# Designing a nanobody against a Fusarium glutathione transferase

The target is a glutathione transferase from Fusarium, or possibly one domain of it: MATFEEAASIEASYLATKSFQYGSNIIIRPLLGVPSLDKETMEDIWNGLSNDLKAIDEILSTRKYLAGPDFTLADVWSMPWVFTLIDLKGGPDGLFSDLPHLKRWWDKVSVRPAWQEASKLMHEALEAVKENAGKSAQGD

The starting binder is a nanobody: EVQLQASGGGLVQAGGSLRLSCAASRSVSSFHALGWYRQAPGKQRELVASIIKFEGPEYPDSVKGRFAISRDNAENTVYLQMNSLKPEDTAVYYCNTLGTFGRQFWGQGTQVTVSS

Structure prediction before any mutation:
């Protein structure tokens, strides 16, 4: 148990942390009334995240799934973050333009029935959070 | 469902200090954000302190340097240390958490009254 958690946390730590920081400025900070980060800081966060995505894409050039030949919890835990980044970048083309192996991986894992059910709930939740953030910003 | 219980309010002289506590029914380390808000009579609720996951504490200019938010993961408690209190800080104070999928949970308020 501890060894699995340690191995899985390395990938979750890099992708999840930077994805959260990127999405937080767009969605969470306005919702809570916290001032947005400046443009330079956001660009640095995105550049770091983009580099991590490129590294993951290279890993997937020789692997079917993130941890090897089989679908594992490493894929499961990464899928919500990739889904969120697709949304924040305006669609798959916005995210995957130079990430062909990550796109192939996503096309493979995102058609799984359990994910398709979960993604409907995630989409509804993301839209609700954006709607509430807009209301808070308008003061109405 | 998350339950939050805020406490520690009361009457204090200007220049004094108070420490508010907010006990949570679930681990505070699992929330995407933790915060304290206040609402004075006839005014809108306003943020006075926040911790967003993977980020440090943040404060509006009106309380920066005087208020400090912190958390104790072992006790599932969020704190607001309020120093150099002013009559303008008089309000009902609420703790808040942001969970997954954007759900916000609010505690009962605790009254803080700062007399001159």
């Amino acid at each position: 148990m501890a060894t699995f958690e340690e191995a899985a946390s390395i990938e979750a730590s890099y992708l999840a942390t930077k994805s959260f920081q990127y999405g937080s400025n767009i969605i969470i900070r306005p919702l809570l009334g916290v001032p947005s980060l400046d443009k330079e800081t956001m660009e640095d966060i995105w550049n770091g995240l983009s580099n991590d995505l490129k590294a993951i894409d290279e890993i997937l050039s020789t692997r079917k799934y993130l941890a090897g030949p089989d679908f594992t919890l490493a894929d499961v835990w990464s899928m919500p973050w990739v889904f969120t980044l697709i949304d924040l970048k305006g669609g798959p083309d916005g995210l995957f333009s130079d990430l062909p192996h990550l796109k192939r991986w996503w096309d493979k894992v995102s058609v799984r029935p359990a994910w398709q059910e979960a993604s409907k709930l995630m989409h509804e939740a993301l839209e609700a959070v954006k709607e509430n953030a807009g209301k808070s910003a308008q003061g109405d | 469902e998350v339950q939050l219980q805020a406490s520690g309010g009361g009457l204090v002289q200007a220049g004094g200090s108070l420490r508010l506590s907010c006990a949570a029914s679930r681990s505070v380390s699992s929330f995407h954000a933790l915060g304290w808000y206040r609402q004075a009579p006839g005014k809108q609720r306003e943020l006075v302190a926040s911790i967003i996951k993977f980020e440090g504490p943040e404060y509006p200019d009106s309380v920066k340097g005087r208020f400090a938010i912190s958390r104790d993961n072992a006790e599932n408690t969020v704190y607001l240390q309020m120093n150099s209190l002013k009559p303008e800080d008089t309000a009902v104070y609420y703790c808040n958490t942001l969970g997954t999928f954007g759900r916000q949970f609010w505690g009962q308020g605790t009254q803080v009254t700062v007399s001159s």

The site is largely helical. Binder H32 in CDR1 and I52, K53 and F54 in CDR2 gather around target F20, with I52 also reaching target I28, R29 and V34. Binder E55 and E58 form salt bridges with target R29. In the framework, Y37 hydrogen-bonds to the backbone of target L32, and L47 rests on target loop residue V34. In CDR3, L98 meets target I28, while F101 lies against target M122 and A125.

Residues are numbered sequentially along each chain, not by an antibody scheme. Each mutant is made from, and compared with, the best design so far, called the incumbent. All structures and outcomes are computed predictions, so real binding may differ.

## Mutant 1

Following S50N, E55I, E58T and G102A, predicted binding is reduced. In CDR2, N50 and T58 settle against target V34, but both salt bridges to target R29 vanish, and I55 only grazes the surface. In CDR3, A102 meets target V129 and makes a backbone hydrogen bond with target N132. These gains may be too small to repay the lost charge pairs.

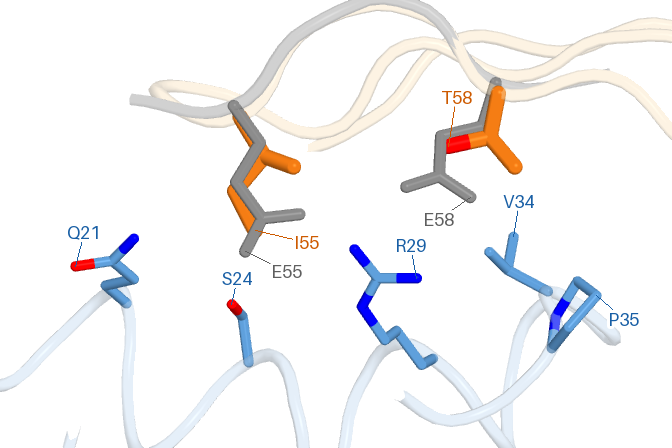
E55I and E58T near target Q21, S24, R29, V34 and P35, with old side chains gray, new ones orange and target residues blue. Here and below, any dashes link polar atoms that lie close in one sampled model; the text counts only contacts that most of the models share.

## Mutant 2

The modelled interaction is essentially undisturbed by F101Y. This CDR3 ring, now bearing a hydroxyl, stays against target A125 but loses target M122. Either aromatic residue seems acceptable here, and the starting design remains the incumbent.

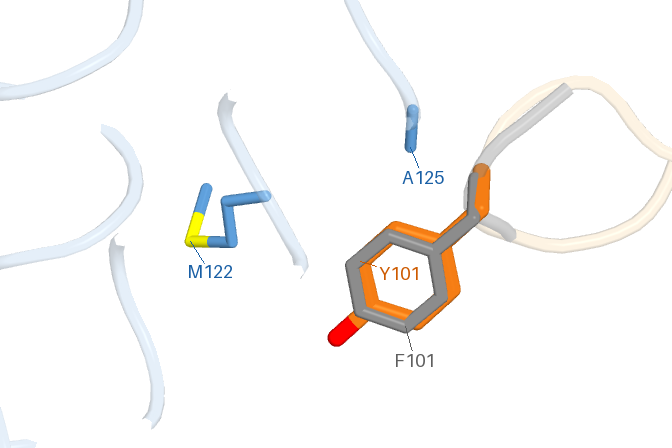
F101Y beside target M122 and A125.

## Mutant 3

When H32A, I52A, F101Q and G102N are introduced into the incumbent, predicted binding declines sharply. The mutant cannot be placed reliably, so only the old contacts offer clues. The alanines shorten side chains that lay on target F20, and glutamine replaces a ring that covered target M122 and A125. Lost hydrophobic packing is a plausible cause.

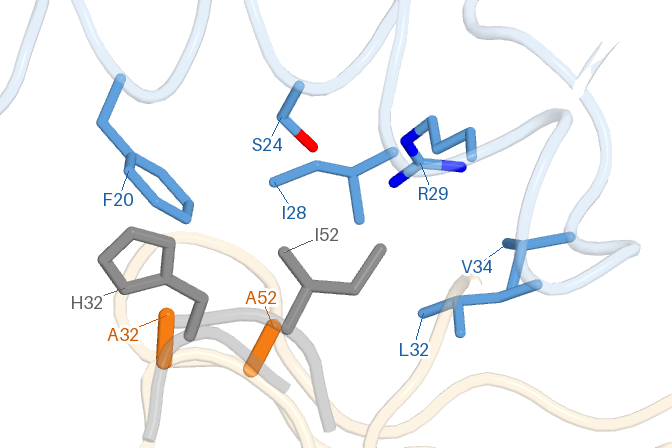
I52A and H32A overlaid on the incumbent's pose, near target F20, I28, R29 and V34.

## Mutant 4

With A33F, S50R, F101P and G102L, the binder is expected to bind far less tightly, and its position on the target is uncertain. Binder A33 and S50, which only brushed target L32 and V34 respectively, may lack room for bulky replacements. Proline also removes an aromatic ring and constrains CDR3. No single mutation can be blamed.

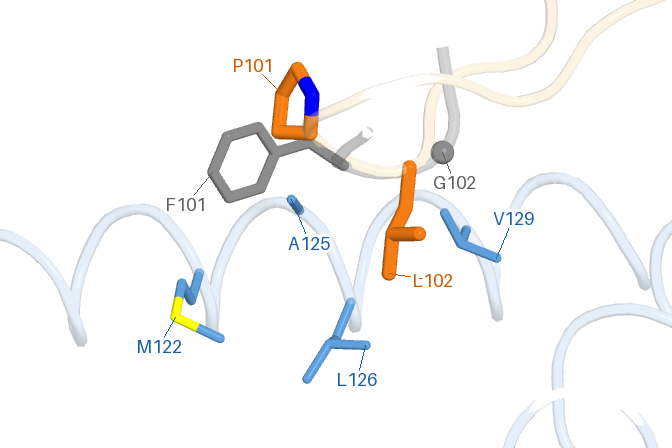
F101P and G102L with target M122, A125, L126 and V129.

## Mutant 5

Following A33G, I52R, K53N and F54L, predicted binding is greatly reduced, leaving no dependable arrangement to inspect. The CDR2 residues around target F20 all change together. Arginine at binder position 52 is one suspect, since it brings a charge to where isoleucine lay among mostly nonpolar side chains.

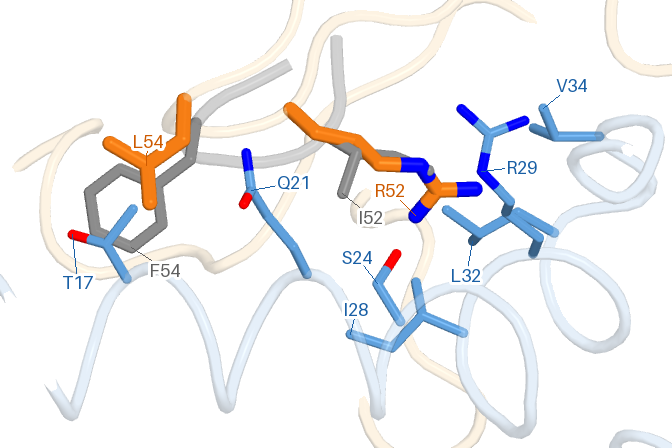
I52R and F54L overlaid on the incumbent's pose, near target T17, I28, R29 and V34.

## Mutant 6

Due to F54Y, E58H, L98F and F101Y, the modelled interaction is undermined. Binder Y54 keeps target T17 and F20, F98 shifts from target I28 to L31 and L32, and Y101 holds target M122 but not A125. Binder H58 trades a salt bridge for contact with target V34, which framework L47 loses, while binder A33 gains target L32. These mixed exchanges do not reveal a clear cause.

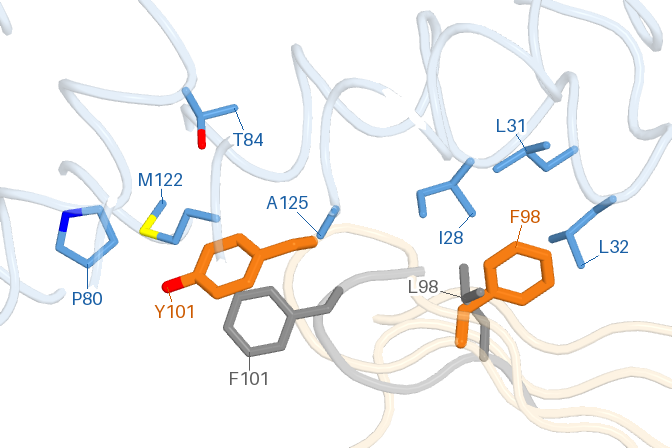
F101Y and L98F among target I28, L31, L32, M122 and A125.

## Mutant 7

When A33G is introduced alone, predicted binding holds roughly steady. This CDR1 position only skims target L32 with or without its methyl group, which suggests that A33G was not the main problem in mutant 5. The starting design is retained.

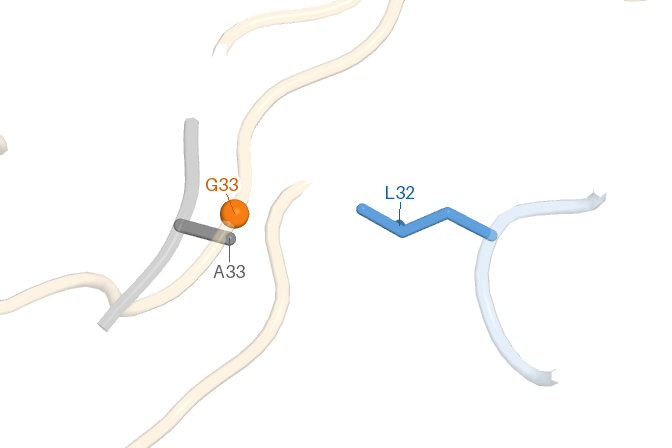
A33G beside target L32.

## Mutant 8

With F54L, E58K, L98F and G102K, the binder is expected to bind much less tightly. No trustworthy complex emerges, but charge offers a possible reason. Lysine at binder position 58 could repel target R29, the former salt-bridge partner, and lysine at 102 would sit near nonpolar target V129.

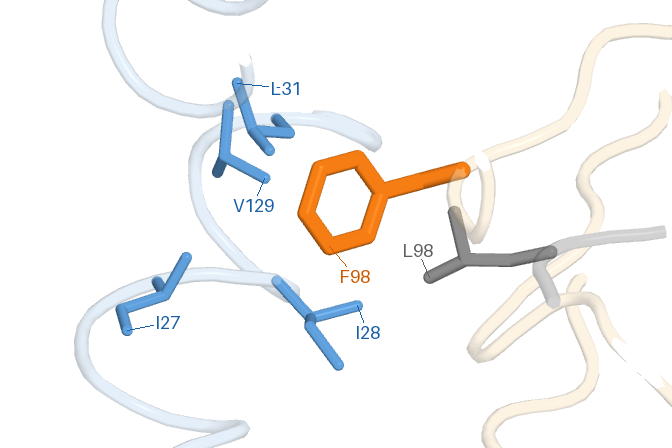
L98F with target I27, I28, L31 and V129.

## Mutant 9

Following E58Y, L98I, F101Y and G102L, predicted binding is enhanced, and this mutant becomes the incumbent. Where glycine hardly reached the target, binder L102 now fills a hydrophobic patch formed by target I27, W81, M122, A125 and L126. Its neighbor Y101 lies against target P80, A118 and M122, and binder I98 spans target I28, L31 and L32.

In CDR2, Y58 gives up the salt bridge and lays its ring on target V34 and P35. Binder H32 also gains target W81, and binder A33 gains target L32. Broader nonpolar burial probably explains the improvement, but the credit is shared: G102L also appeared in mutant 4, and F101Y alone was neutral.

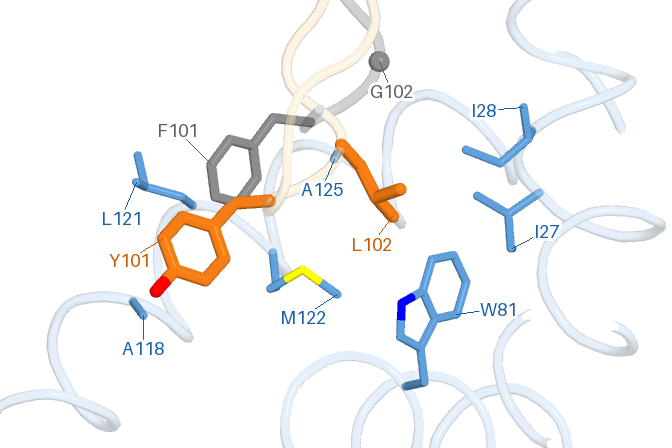
F101Y and G102L among target I27, W81, A118, M122 and A125.

## Mutant 10

Due to A33V, F54V, L102S and R103W, the computed interaction is severely undermined, and the binder's placement becomes doubtful. Serine is probably too small and polar to replace leucine in the patch around target W81, and valine removes the CDR2 ring from target F20. The larger residues at binder positions 33 and 103 may also contribute.

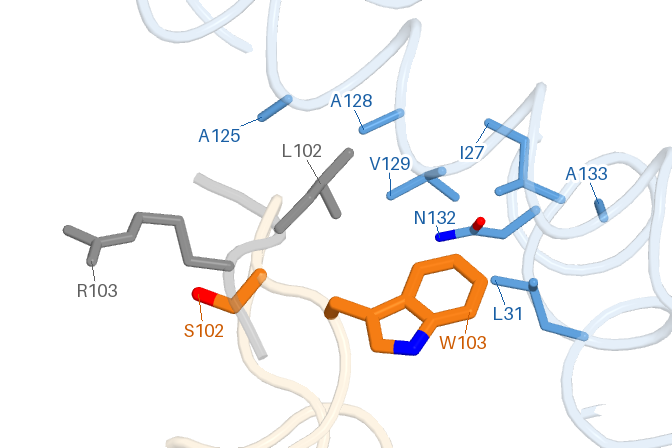
L102S and R103W near target I27, L31, A125 and V129.

## Mutant 11

When S50T, I52D, Y58E and Y101F enter the incumbent, predicted binding declines steeply, with no reliable picture of the new contacts. Binder I52 had been lying against target F20, I28 and L32, where burying an aspartate would probably be costly. Y58E also removes the ring that covered target V34 and P35.

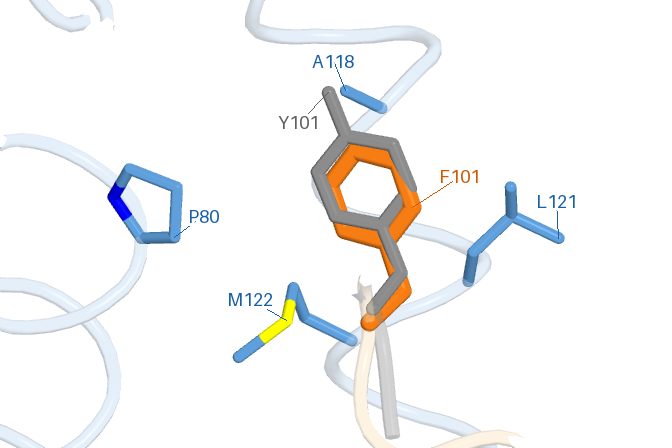
Y101F with target P80, A118, L121 and M122.

## Mutant 12

With E55K, the binder is predicted to bind more tightly, and the mutation is carried forward. This CDR2 residue exchanges its salt bridge to target R29 for hydrogen bonds to target S24, N25 and the backbone of Q21. Lysine's long, flexible side chain seems well suited to bringing a donor to this polar stretch of helix. Meanwhile, target I28 gains contact with binder H32 and L102 and loses binder I98. Here the benefit can be assigned to one mutation, showing that a salt bridge need not be the best use of a position.

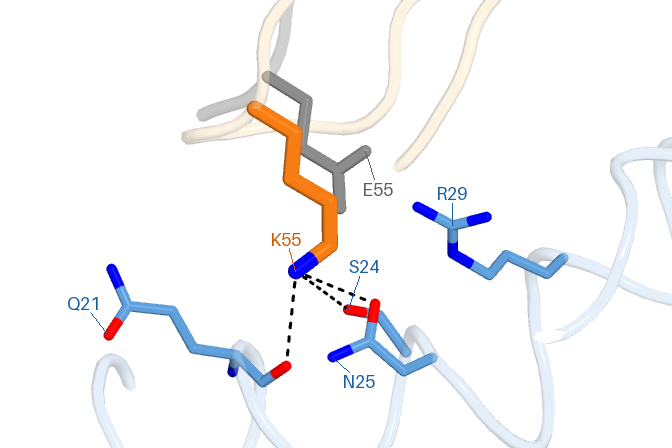
E55K beside target Q21, S24, N25 and R29.

## Mutant 13

Following H32D, K55E, Y58N and L102F, predicted binding is reduced. Binder F102 still occupies the hydrophobic patch, but D32 keeps only target F20, N58 makes no lasting contact, and framework L47 leaves target V34. Binder E55 returns to target R29. Reversing the favorable E55K and uncovering the target loop are likely contributors.

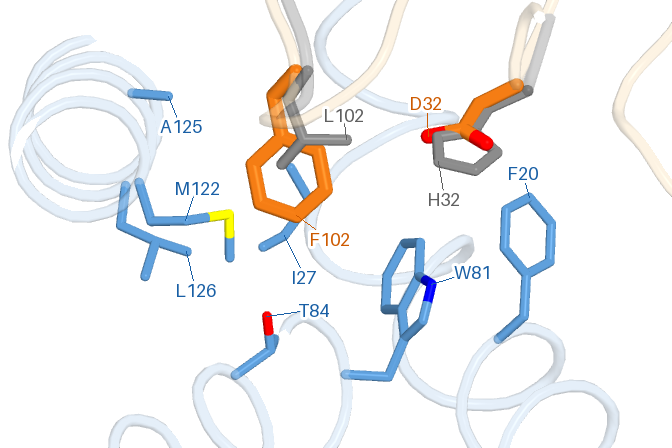
L102F and H32D among target F20, I27, W81, M122 and L126.

## Mutant 14

Due to H32M, I52M, Y101F and L102T, the modelled interaction is weakened. Binder M32 loses target I28 and W81, and M52 trades target F20 for R29, while F101 keeps most of the tyrosine's contacts. Binder T102 reaches only target I27 and M122. Poorer coverage of target W81 may outweigh the packing gained by binder S50 and I98.

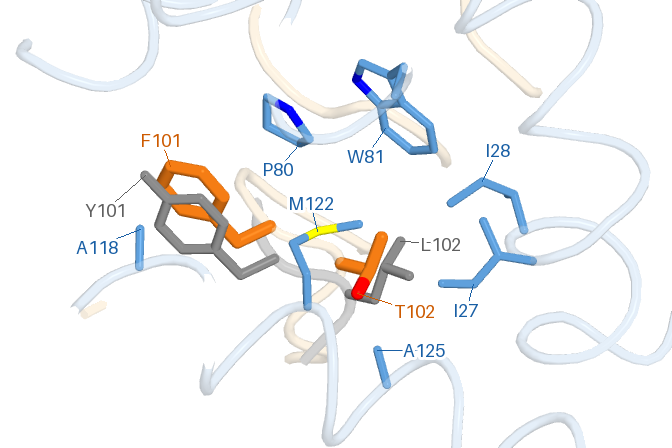
L102T and Y101F near target I27, P80, W81, A118 and M122.

## Mutant 15

When V28I, H32D, K53R and T100P are introduced, predicted binding improves, giving a new incumbent. Binder D32 retains target F20 and I28 but loses W81, R53 stays on target F20, and binder R103 now rests against target L121. Binder positions 28 and 100 make no stable contact before or after. The contacts do not readily explain the gain, although proline might help by stiffening CDR3.

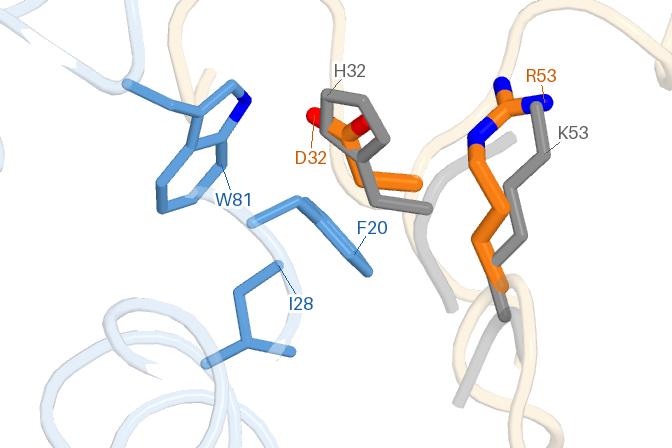
H32D and K53R with target F20, I28 and W81.

## The resulting design

Mutant 15 is the best overall and is predicted to bind far better than the start, with a confidently modelled interface. It carries V28I, H32D, K53R, E55K, E58Y, L98I, T100P, F101Y and G102L.

Its sequence is: EVQLQASGGGLVQAGGSLRLSCAASRSISSFDALGWYRQAPGKQRELVASIIRFKGPYYPDSVKGRFAISRDNAENTVYLQMNSLKPEDTAVYYCNTIGPYLRQFWGQGTQVTVSS

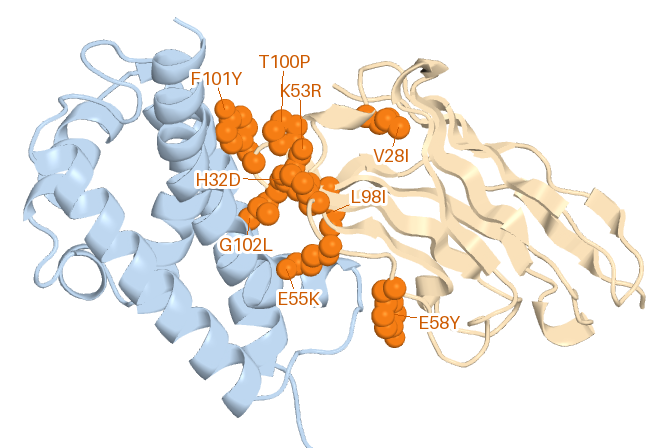
The final complex, with the target pale blue, the binder pale orange and side chains that differ from the start as orange spheres.

The predictions favor broad hydrophobic coverage of this target. In CDR3, that means isoleucine at 98 against target L31 and L32, an aromatic ring at 101 near target P80 and M122, and a sizeable nonpolar residue such as leucine at 102 beside target W81. In CDR2, they favor I52 and F54 around target F20, tyrosine at 58 over target V34 and P35, and lysine at 55 donating hydrogen bonds to target Q21 and N25. Framework Y37 and L47 support this interface at target L32 and V34.

Designs fare worse in the predictions when they include a charged or very small residue at binder position 52, a polar one at 102, or added bulk at 33 and 50. These warnings come from combined mutations and remain tentative; only the benefit of lysine at 55 is shown in isolation.